Edits to a minibinder against a putative transcriptional regulator

The target was a putative transcriptional regulator from Spirochaeta africana.

Target sequence: MNMSREREPGADYAEVFKALGDPLRVRIFQLLLRVGEPVCVCEIVDALEQPQYQISRHMAVLKRAGLVGYRREGTWVYHYPLRPAGFSDGVWGELQQSFAGDELLGEDLRRLQARMRLREAGRCVVGLQESCDC

Starting binder sequence: SKENREMKEFMKELYDEVDEDTAEDVAYIAQLAIYQNNDPEVKRTARELLAKVEERYPEILAKLQ

This is the structural model for those sequences.
């Protein structure tokens, strides 16, 4: 648990389900589950073609639910999936298989993998790419 | 840019609304903006937001370290 207060029975499960009850948060989480290494927020922004403020607020929801962890390395914040207490490795495996069957989620993952080729020595070096206001 | 204007507006809303229940999330969002956004005004706004959380909810920052 990432909270110090005592919680009602079932509340931790409910928070996980609420956190995944949004299409964009599912898109974010499946990227983290499937890509196999930690990713920077700018890579998620580019892969999902969503503005940073949307990705940031949704990441906070996932983090609060115990689905996402992060660590800072220099000027980069890398994100990785977490398995909340009470959920088995098998559940995560089934989720990954289900996501792999979805063509649109597959496109998100391919865009992320393409974006990650901008890394140097496996590390993020390219931040938010300038978008056109036109 | 439009995205940077939207990020600043979002953080200003968080500045007005932050409380002990949201402080950890708000600090996280501010840190992302400080480290991942290249716009100096976004960074400055994010630093002001983080400073407010540090001042009012210092226990939250101890948890983040």
């Amino acid at each position: 648990m990432n909270m110090s207060r005592e919680r009602e029975p079932g509340a931790d499960y409910a928070e996980v389900f609420k956190a995944l009850g949004d299409p964009l948060r599912v898109r974010i989480f499946q990227l983290l589950l499937r890509v196999g290494e930690p990713v920077c927020v700018c890579e998620i922004v580019d892969a999902l073609e969503q503005p940073q403020y949307q990705i940031s607020r949704h990441m906070a929801v996932l983090k609060r639910a115990g689905l996402v962890g992060y660590r800072r390395e220099g000027t980069w914040v890398y994100h990785y999936p977490l398995r909340p207490a009470g959920f088995s490795d098998g559940v995560w495996g089934e989720l990954q298989q289900s996501f792999a069957g979805d063509e649109l989620l597959g496109e998100d993952l391919r865009r992320l993998q393409a974006r990650m080729r901008l890394r140097e020595a496996g590390r993020c070096v390219v931040g938010l790419q300038e978008s056109c206001d036109c | 840019s439009k995205e940077n204007r939207e990020m600043k507006e979002f953080m200003k809303e968080l500045y007005d609304e932050v409380d002990e229940d949201t402080a950890e999330d708000v600090a996280y969002i501010a840190q992302l903006a400080i480290y991942q956004n290249n716009d100096p005004e976004v960074k400055r706004t994010a630093r002001e937001l983080l400073a407010k959380v540090e001042e009012r909810y210092p226990e939250i920052l101890a948890k983040l370290q």

All structures and effects on binding were computed rather than measured, each outcome being judged from a predicted interface.

With p.Glu3His + p.Gln36Glu, the complex was predicted to be more tightly bound than with the starting binder. In the binder's second helix, Gln36 had lain against target Val41 and Trp76 and hydrogen-bonded to the Thr75 backbone. Glu36 instead bonded to the backbone of target Val41, Cys42 and Val77, as suits a carboxylate facing backbone amides. In the first helix, His3 stayed against target Pro51 and lost a hydrogen bond to Ser131, but removed a negative charge beside Asp133. Either edit could have helped, and both were carried forward in the incumbent, the best design so far.

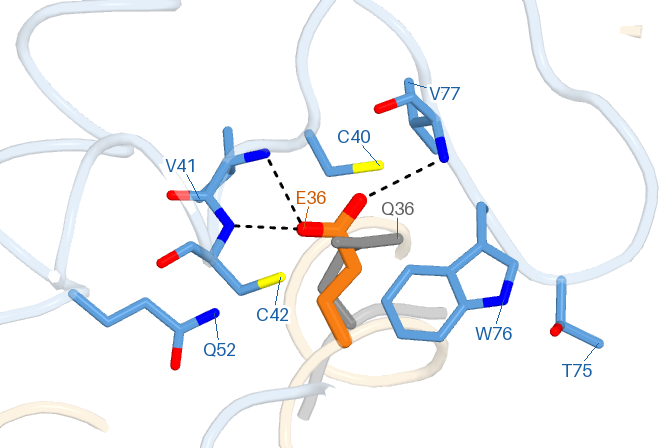
The p.Gln36Glu site, with the old side chain in gray, the new one in orange, and target residues including Val41, Cys42 and Val77 in blue. Here and below, any dashes link polar atoms that lie close in one sampled model; the discussion ignores those that don't recur across predictions.

The computed consequence of p.Ser1Ala + p.Asp21Glu was a loss in complex formation. Binder Ser1 had only grazed target residues 131 to 133, and Ala1 made no lasting contact. Binder loop residue 21 kept its backbone hydrogen bond to target Arg64. These local changes hardly explained the loss, although elsewhere binder Glu36 and Asn38 lost contacts with target Cys42 and Gln129, respectively.

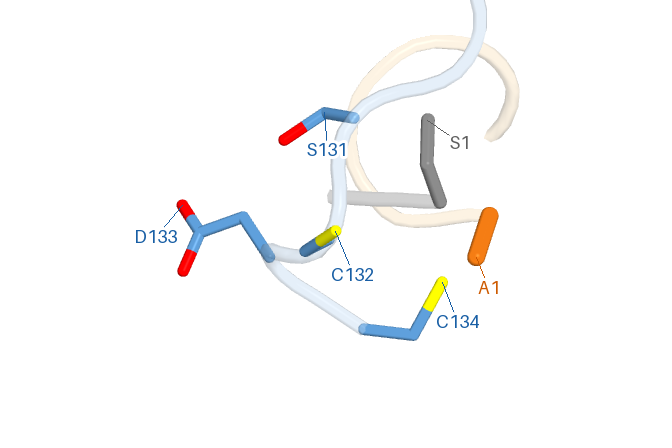
The p.Ser1Ala site beside target Ser131, Cys132 and Asp133.

The edit p.Glu6Gln was predicted to be neutral for binding, and was not retained. Both side chains rested against target Tyr53 from the first helix, suggesting that this contact did not require a charge. The hydrogen bond from binder Asn38 to target Gln129 disappeared without evident cost.

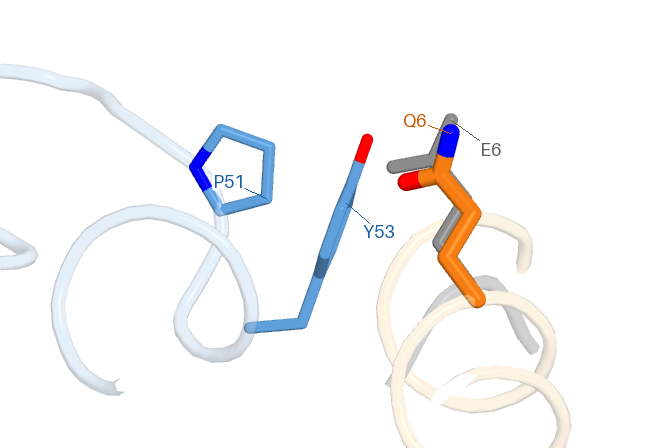
The p.Glu6Gln site with target Pro51 and Tyr53.

Introducing p.Leu64Val was expected to lower affinity for the target. Near the binder's C-terminus, both leucine and valine merely brushed target Tyr70, so direct contact offered no explanation. Binder Glu36 lost its packing against target Cys42, and binder Asn38 its hydrogen bonds to target Leu128 and Gln129, which hinted at an indirect effect.

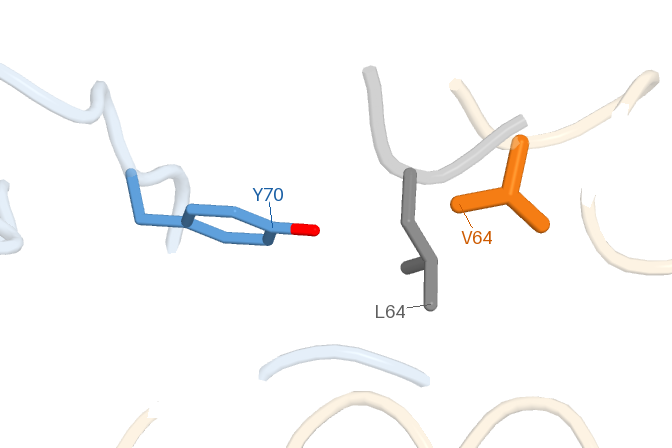
The p.Leu64Val site near target Tyr70, with the old binder laid onto the new pose.

The p.Asp21Lys + p.Tyr28Asp variant was modelled as engaging the target far less strongly than the incumbent did, and could not be placed on it reliably. Tyr28, in the binder's second helix, had nestled among target Met59, Ala60, Lys63, Tyr70 and His79, hydrogen-bonding to the histidine. A short, charged aspartate would probably fill that site poorly, while Lys21 would bring positive charge near target Arg64. The two effects could not be separated.

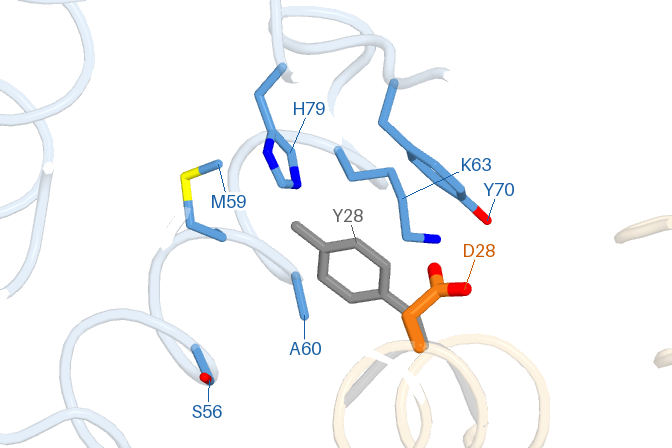
The p.Tyr28Asp site among target Met59, Lys63, Tyr70 and His79, with the variant laid onto the incumbent's pose.

The p.Ala33Asp + p.Glu36Ile variant was predicted to bind far worse, and no dependable arrangement of the complex emerged. Both edits lay in the second helix. Isoleucine could not reproduce the side-chain hydrogen bonds from binder Glu36 to the target backbone, and aspartate added charge where Ala33 had just reached target Gln52. Either might have been responsible.

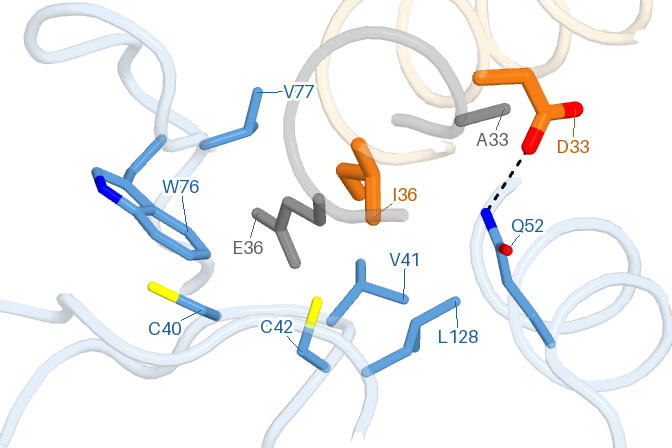
The p.Ala33Asp + p.Glu36Ile sites with target Val41, Cys42, Gln52 and Val77.

With p.Met7Gln + p.Leu32Met, the modelled complex seemed more loosely bound. In the first helix, Gln7 replaced methionine's packing against target Gln52 with a hydrogen bond, while binder Asn37 lost its own bond to that residue. In the second, Met32 touched target Val41 and Val77 as leucine had. The new polar contact may only have displaced an old one, or flexible methionine may have fitted less well than leucine; neither edit was tested alone.

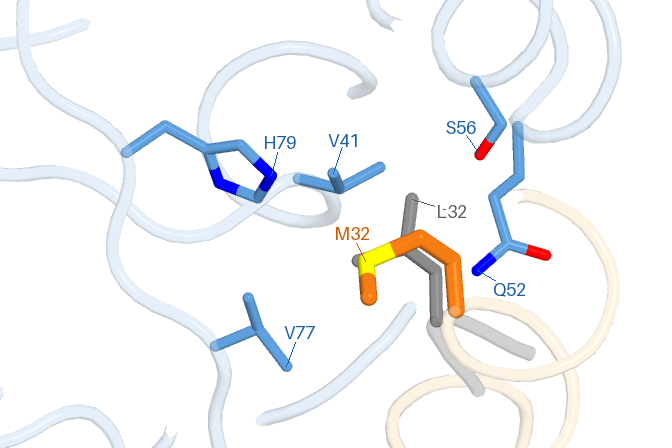
The p.Leu32Met site with target Val41, Ser56 and Val77.

The edit p.Tyr28Val was computed to be highly unfavorable for binding. Valine scarcely reached target Lys63 and gave up tyrosine's contacts with Met59, Ala60, Tyr70 and His79. The salt bridge from binder Asp25 to target Lys63 also vanished. Hydrophobic character alone thus appeared insufficient here, and the site probably needed the ring's reach, perhaps together with its hydroxyl.

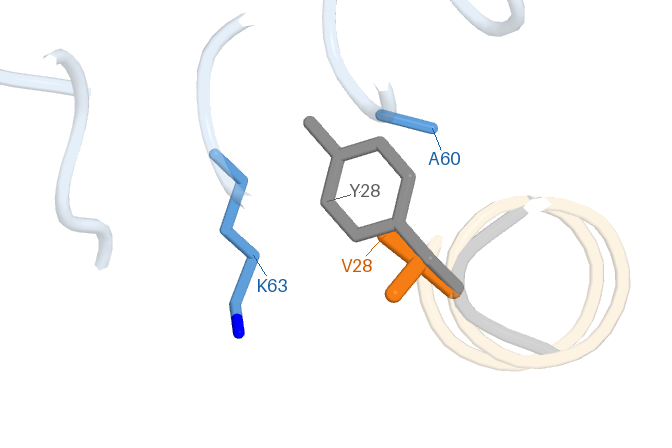
The p.Tyr28Val site with target Ala60 and Lys63, the old binder being laid onto the new pose.

In the binder's first helix, p.Phe10Ala was expected to reduce affinity. Phenylalanine had lain against both target Tyr53 and Arg57, whereas alanine retained only Tyr53. An aromatic ring can cover a tyrosine and an arginine together, and the methyl group was presumably too small to do so.

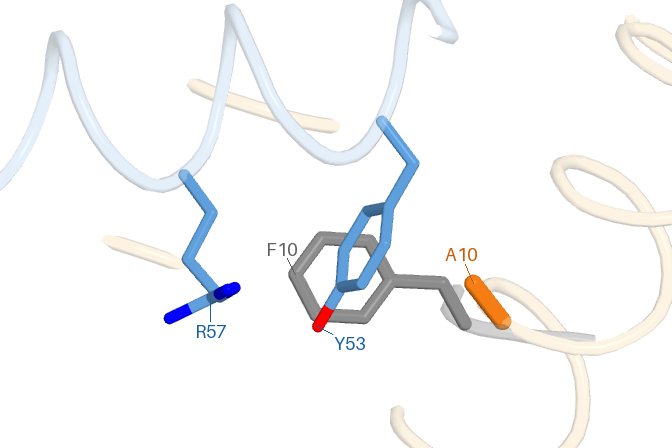
The p.Phe10Ala site with target Tyr53 and Arg57.

The p.Glu36Phe variant was predicted to engage the target far less strongly than the incumbent did, and its position on the target was uncertain. Here the damage could be assigned to binder position 36 alone. Glutamine and glutamate had both hydrogen-bonded to the target backbone, and a bulky, nonpolar ring probably crowded that site while leaving its polar groups unsatisfied.

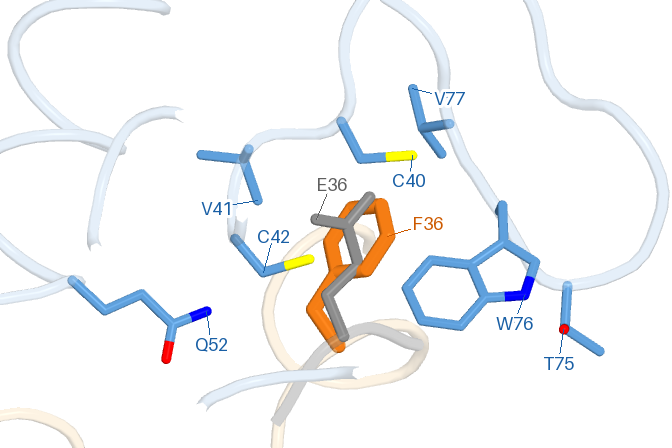
The p.Glu36Phe site with target Val41, Cys42, Trp76 and Val77.

The p.Ser1Asn variant was computed to bind about as well as the incumbent, which remained in place. Serine's faint contact with target residues 131 to 133 gave way to no persistent contact, suggesting that the binder's first side chain contributed little directly.

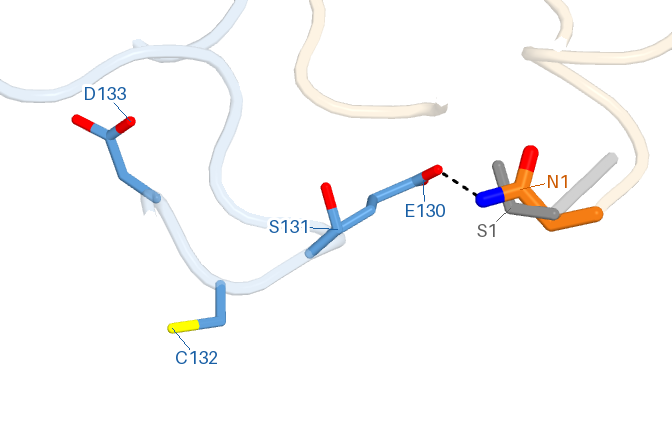
The p.Ser1Asn site beside target Glu130, Ser131, Cys132 and Asp133.

With p.Met7Ala, the predicted complex seemed more tightly bound, and this variant became the incumbent. Alanine no longer reached target Gln52 but stayed against Tyr53. Elsewhere, binder Glu6 gained a hydrogen bond to target Tyr53, binder Asp21 a salt bridge with target Arg64, and binder Ile29 a contact with target Ala60, although binder Glu36 lost some contacts. The smaller side chain may have let the helices settle more favorably against the target.

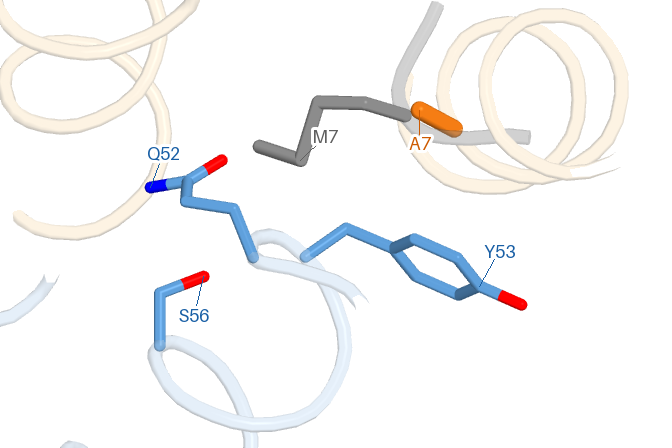
The p.Met7Ala site with target Gln52, Tyr53 and Ser56.

For p.Glu6Gln + p.Gln31Met, the computed consequence was a gain in complex formation, and both edits entered the incumbent. In the second helix, Met31 exchanged glutamine's hydrogen bond to target Arg72 for packing against Tyr70 and Val77, a surface suited to a pliable, nonpolar side chain. Gln6 preserved the packing and hydrogen bond with target Tyr53. Because p.Glu6Gln alone had been neutral, Met31 was the likelier cause, though that comparison predated p.Met7Ala.

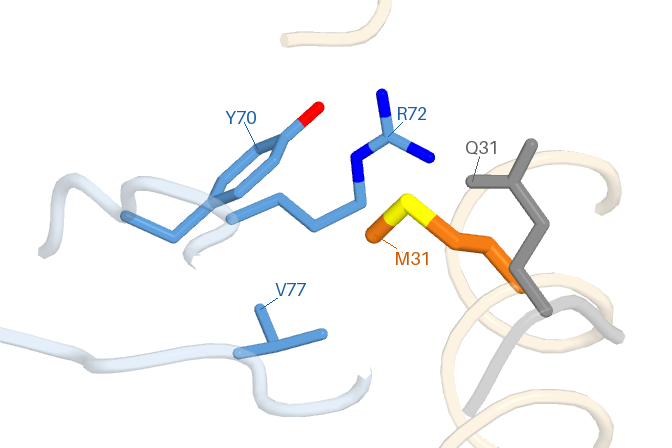
The p.Gln31Met site with target Tyr70, Arg72 and Val77.

The edit p.Phe10Met was predicted to be unfavorable for binding. Methionine still touched target Tyr53 and Arg57, and only a backbone hydrogen bond between binder Lys2 and target Asp133 was lost. Taken with the alanine variant, this suggested that the flat aromatic face mattered beyond simply reaching both residues.

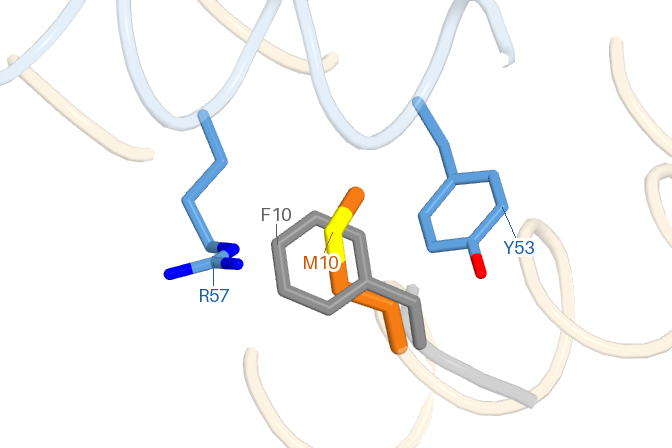
The p.Phe10Met site with target Tyr53 and Arg57.

Together, p.Ala33Phe + p.Tyr35Ala were expected to leave affinity essentially intact, and were not adopted. In the second helix, Phe33 packed against target Gln52 and Tyr53, while Ala35 surrendered tyrosine's hydrogen bond to target Arg72 and most of its packing. Binder Gln6 and Ala7 also lost interactions with target Tyr53. Gains and losses may have cancelled, or both edits may have mattered little.

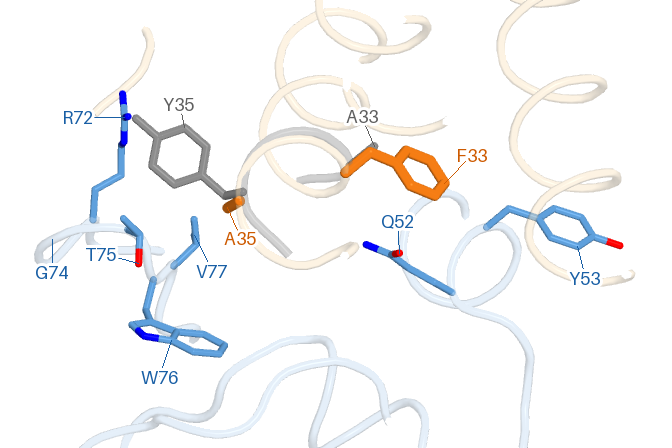
The p.Ala33Phe + p.Tyr35Ala sites with target Gln52, Tyr53, Arg72, Thr75 and Val77.

The p.Ala33Phe + p.Leu50Tyr variant was modelled as engaging the target about as strongly as the incumbent, which was kept. Binder position 50, in the third helix, had no stable target contact with either residue. Phe33 again met target Gln52 and Tyr53, while the Gln6 hydrogen bond and Ala7 packing from the binder to Tyr53 were again lost. The ring therefore seemed to trade one set of contacts for another.

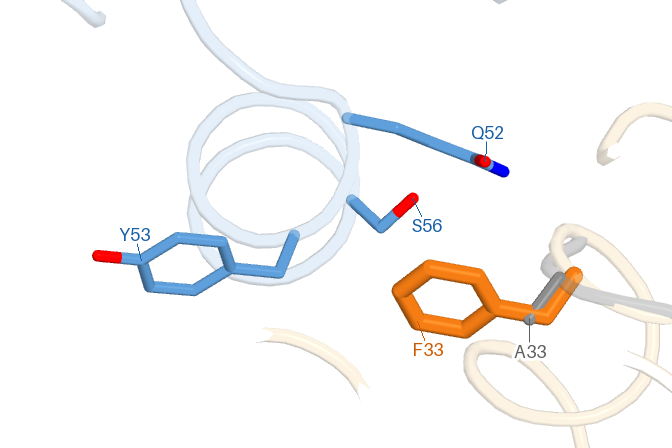
The p.Ala33Phe site with target Gln52, Tyr53 and Ser56.

The p.Ile29Arg + p.Glu36Tyr variant was predicted to bind far worse, with no trustworthy placement on the target. Arginine put a long, charged side chain where binder Ile29 had fitted against the small target residues Ser56 and Ala60. Tyrosine removed the carboxylate that had bonded to the target backbone. Given the phenylalanine result at position 36, Tyr36 might have sufficed for the loss, leaving the effect of Arg29 unknown.

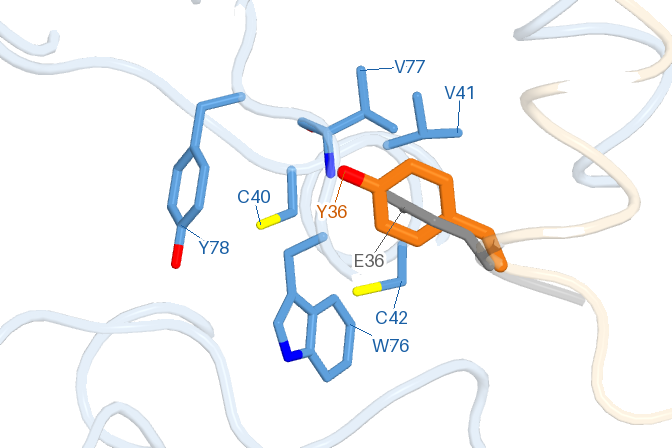
The p.Glu36Tyr site with target Val41, Cys42, Trp76 and Val77, the variant being laid onto the incumbent's pose.

The best design overall carried p.Glu3His + p.Glu6Gln + p.Met7Ala + p.Gln31Met + p.Gln36Glu. It was predicted to bind far better than the starting binder, through a confidently modelled interface.

Final binder sequence: SKHNRQAKEFMKELYDEVDEDTAEDVAYIAMLAIYENNDPEVKRTARELLAKVEERYPEILAKLQ

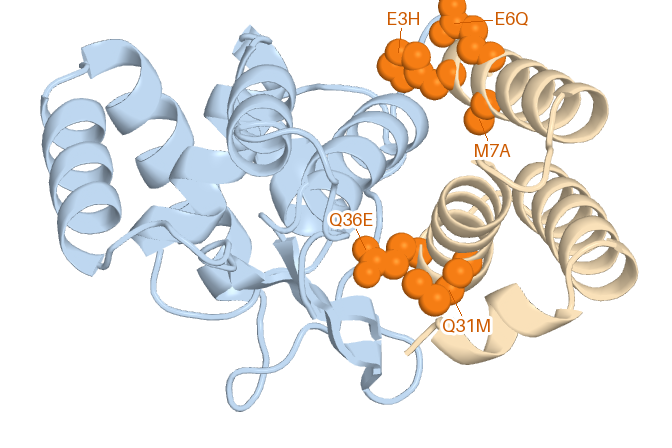
The whole final complex, with the target in pale blue, the binder in pale orange, and side chains differing from the start as orange spheres.

Taken together, the predictions favored a binder anchored at two positions of its second helix. Position 28 called for a large aromatic side chain, with tyrosine lying against target Met59, Ala60, Lys63 and Tyr70 and hydrogen-bonding to His79. Position 36 called for a polar hydrogen-bond acceptor, with glutamate meeting the backbone of target Val41, Cys42 and Val77. Between them, the nonpolar binder residues Ile29, Met31 and Leu32 covered target Val41, Ser56, Ala60, Tyr70 and Val77, although none was varied alone.

In the first helix, the predictions favored an aromatic ring at position 10, against target Tyr53 and Arg57, and a small residue at position 7. The acidic binder residues Asp21, Glu24 and Asp25 complemented target Lys63 and Arg64, but their individual worth was not established. The changes to avoid were shrinking Tyr28, removing the ring at position 10, placing a bulky hydrophobic or aromatic residue at position 36 and, for less clear reasons, shortening Leu64 to valine. Added contacts, such as those of binder Phe33, brought no predicted benefit when others were lost alongside them.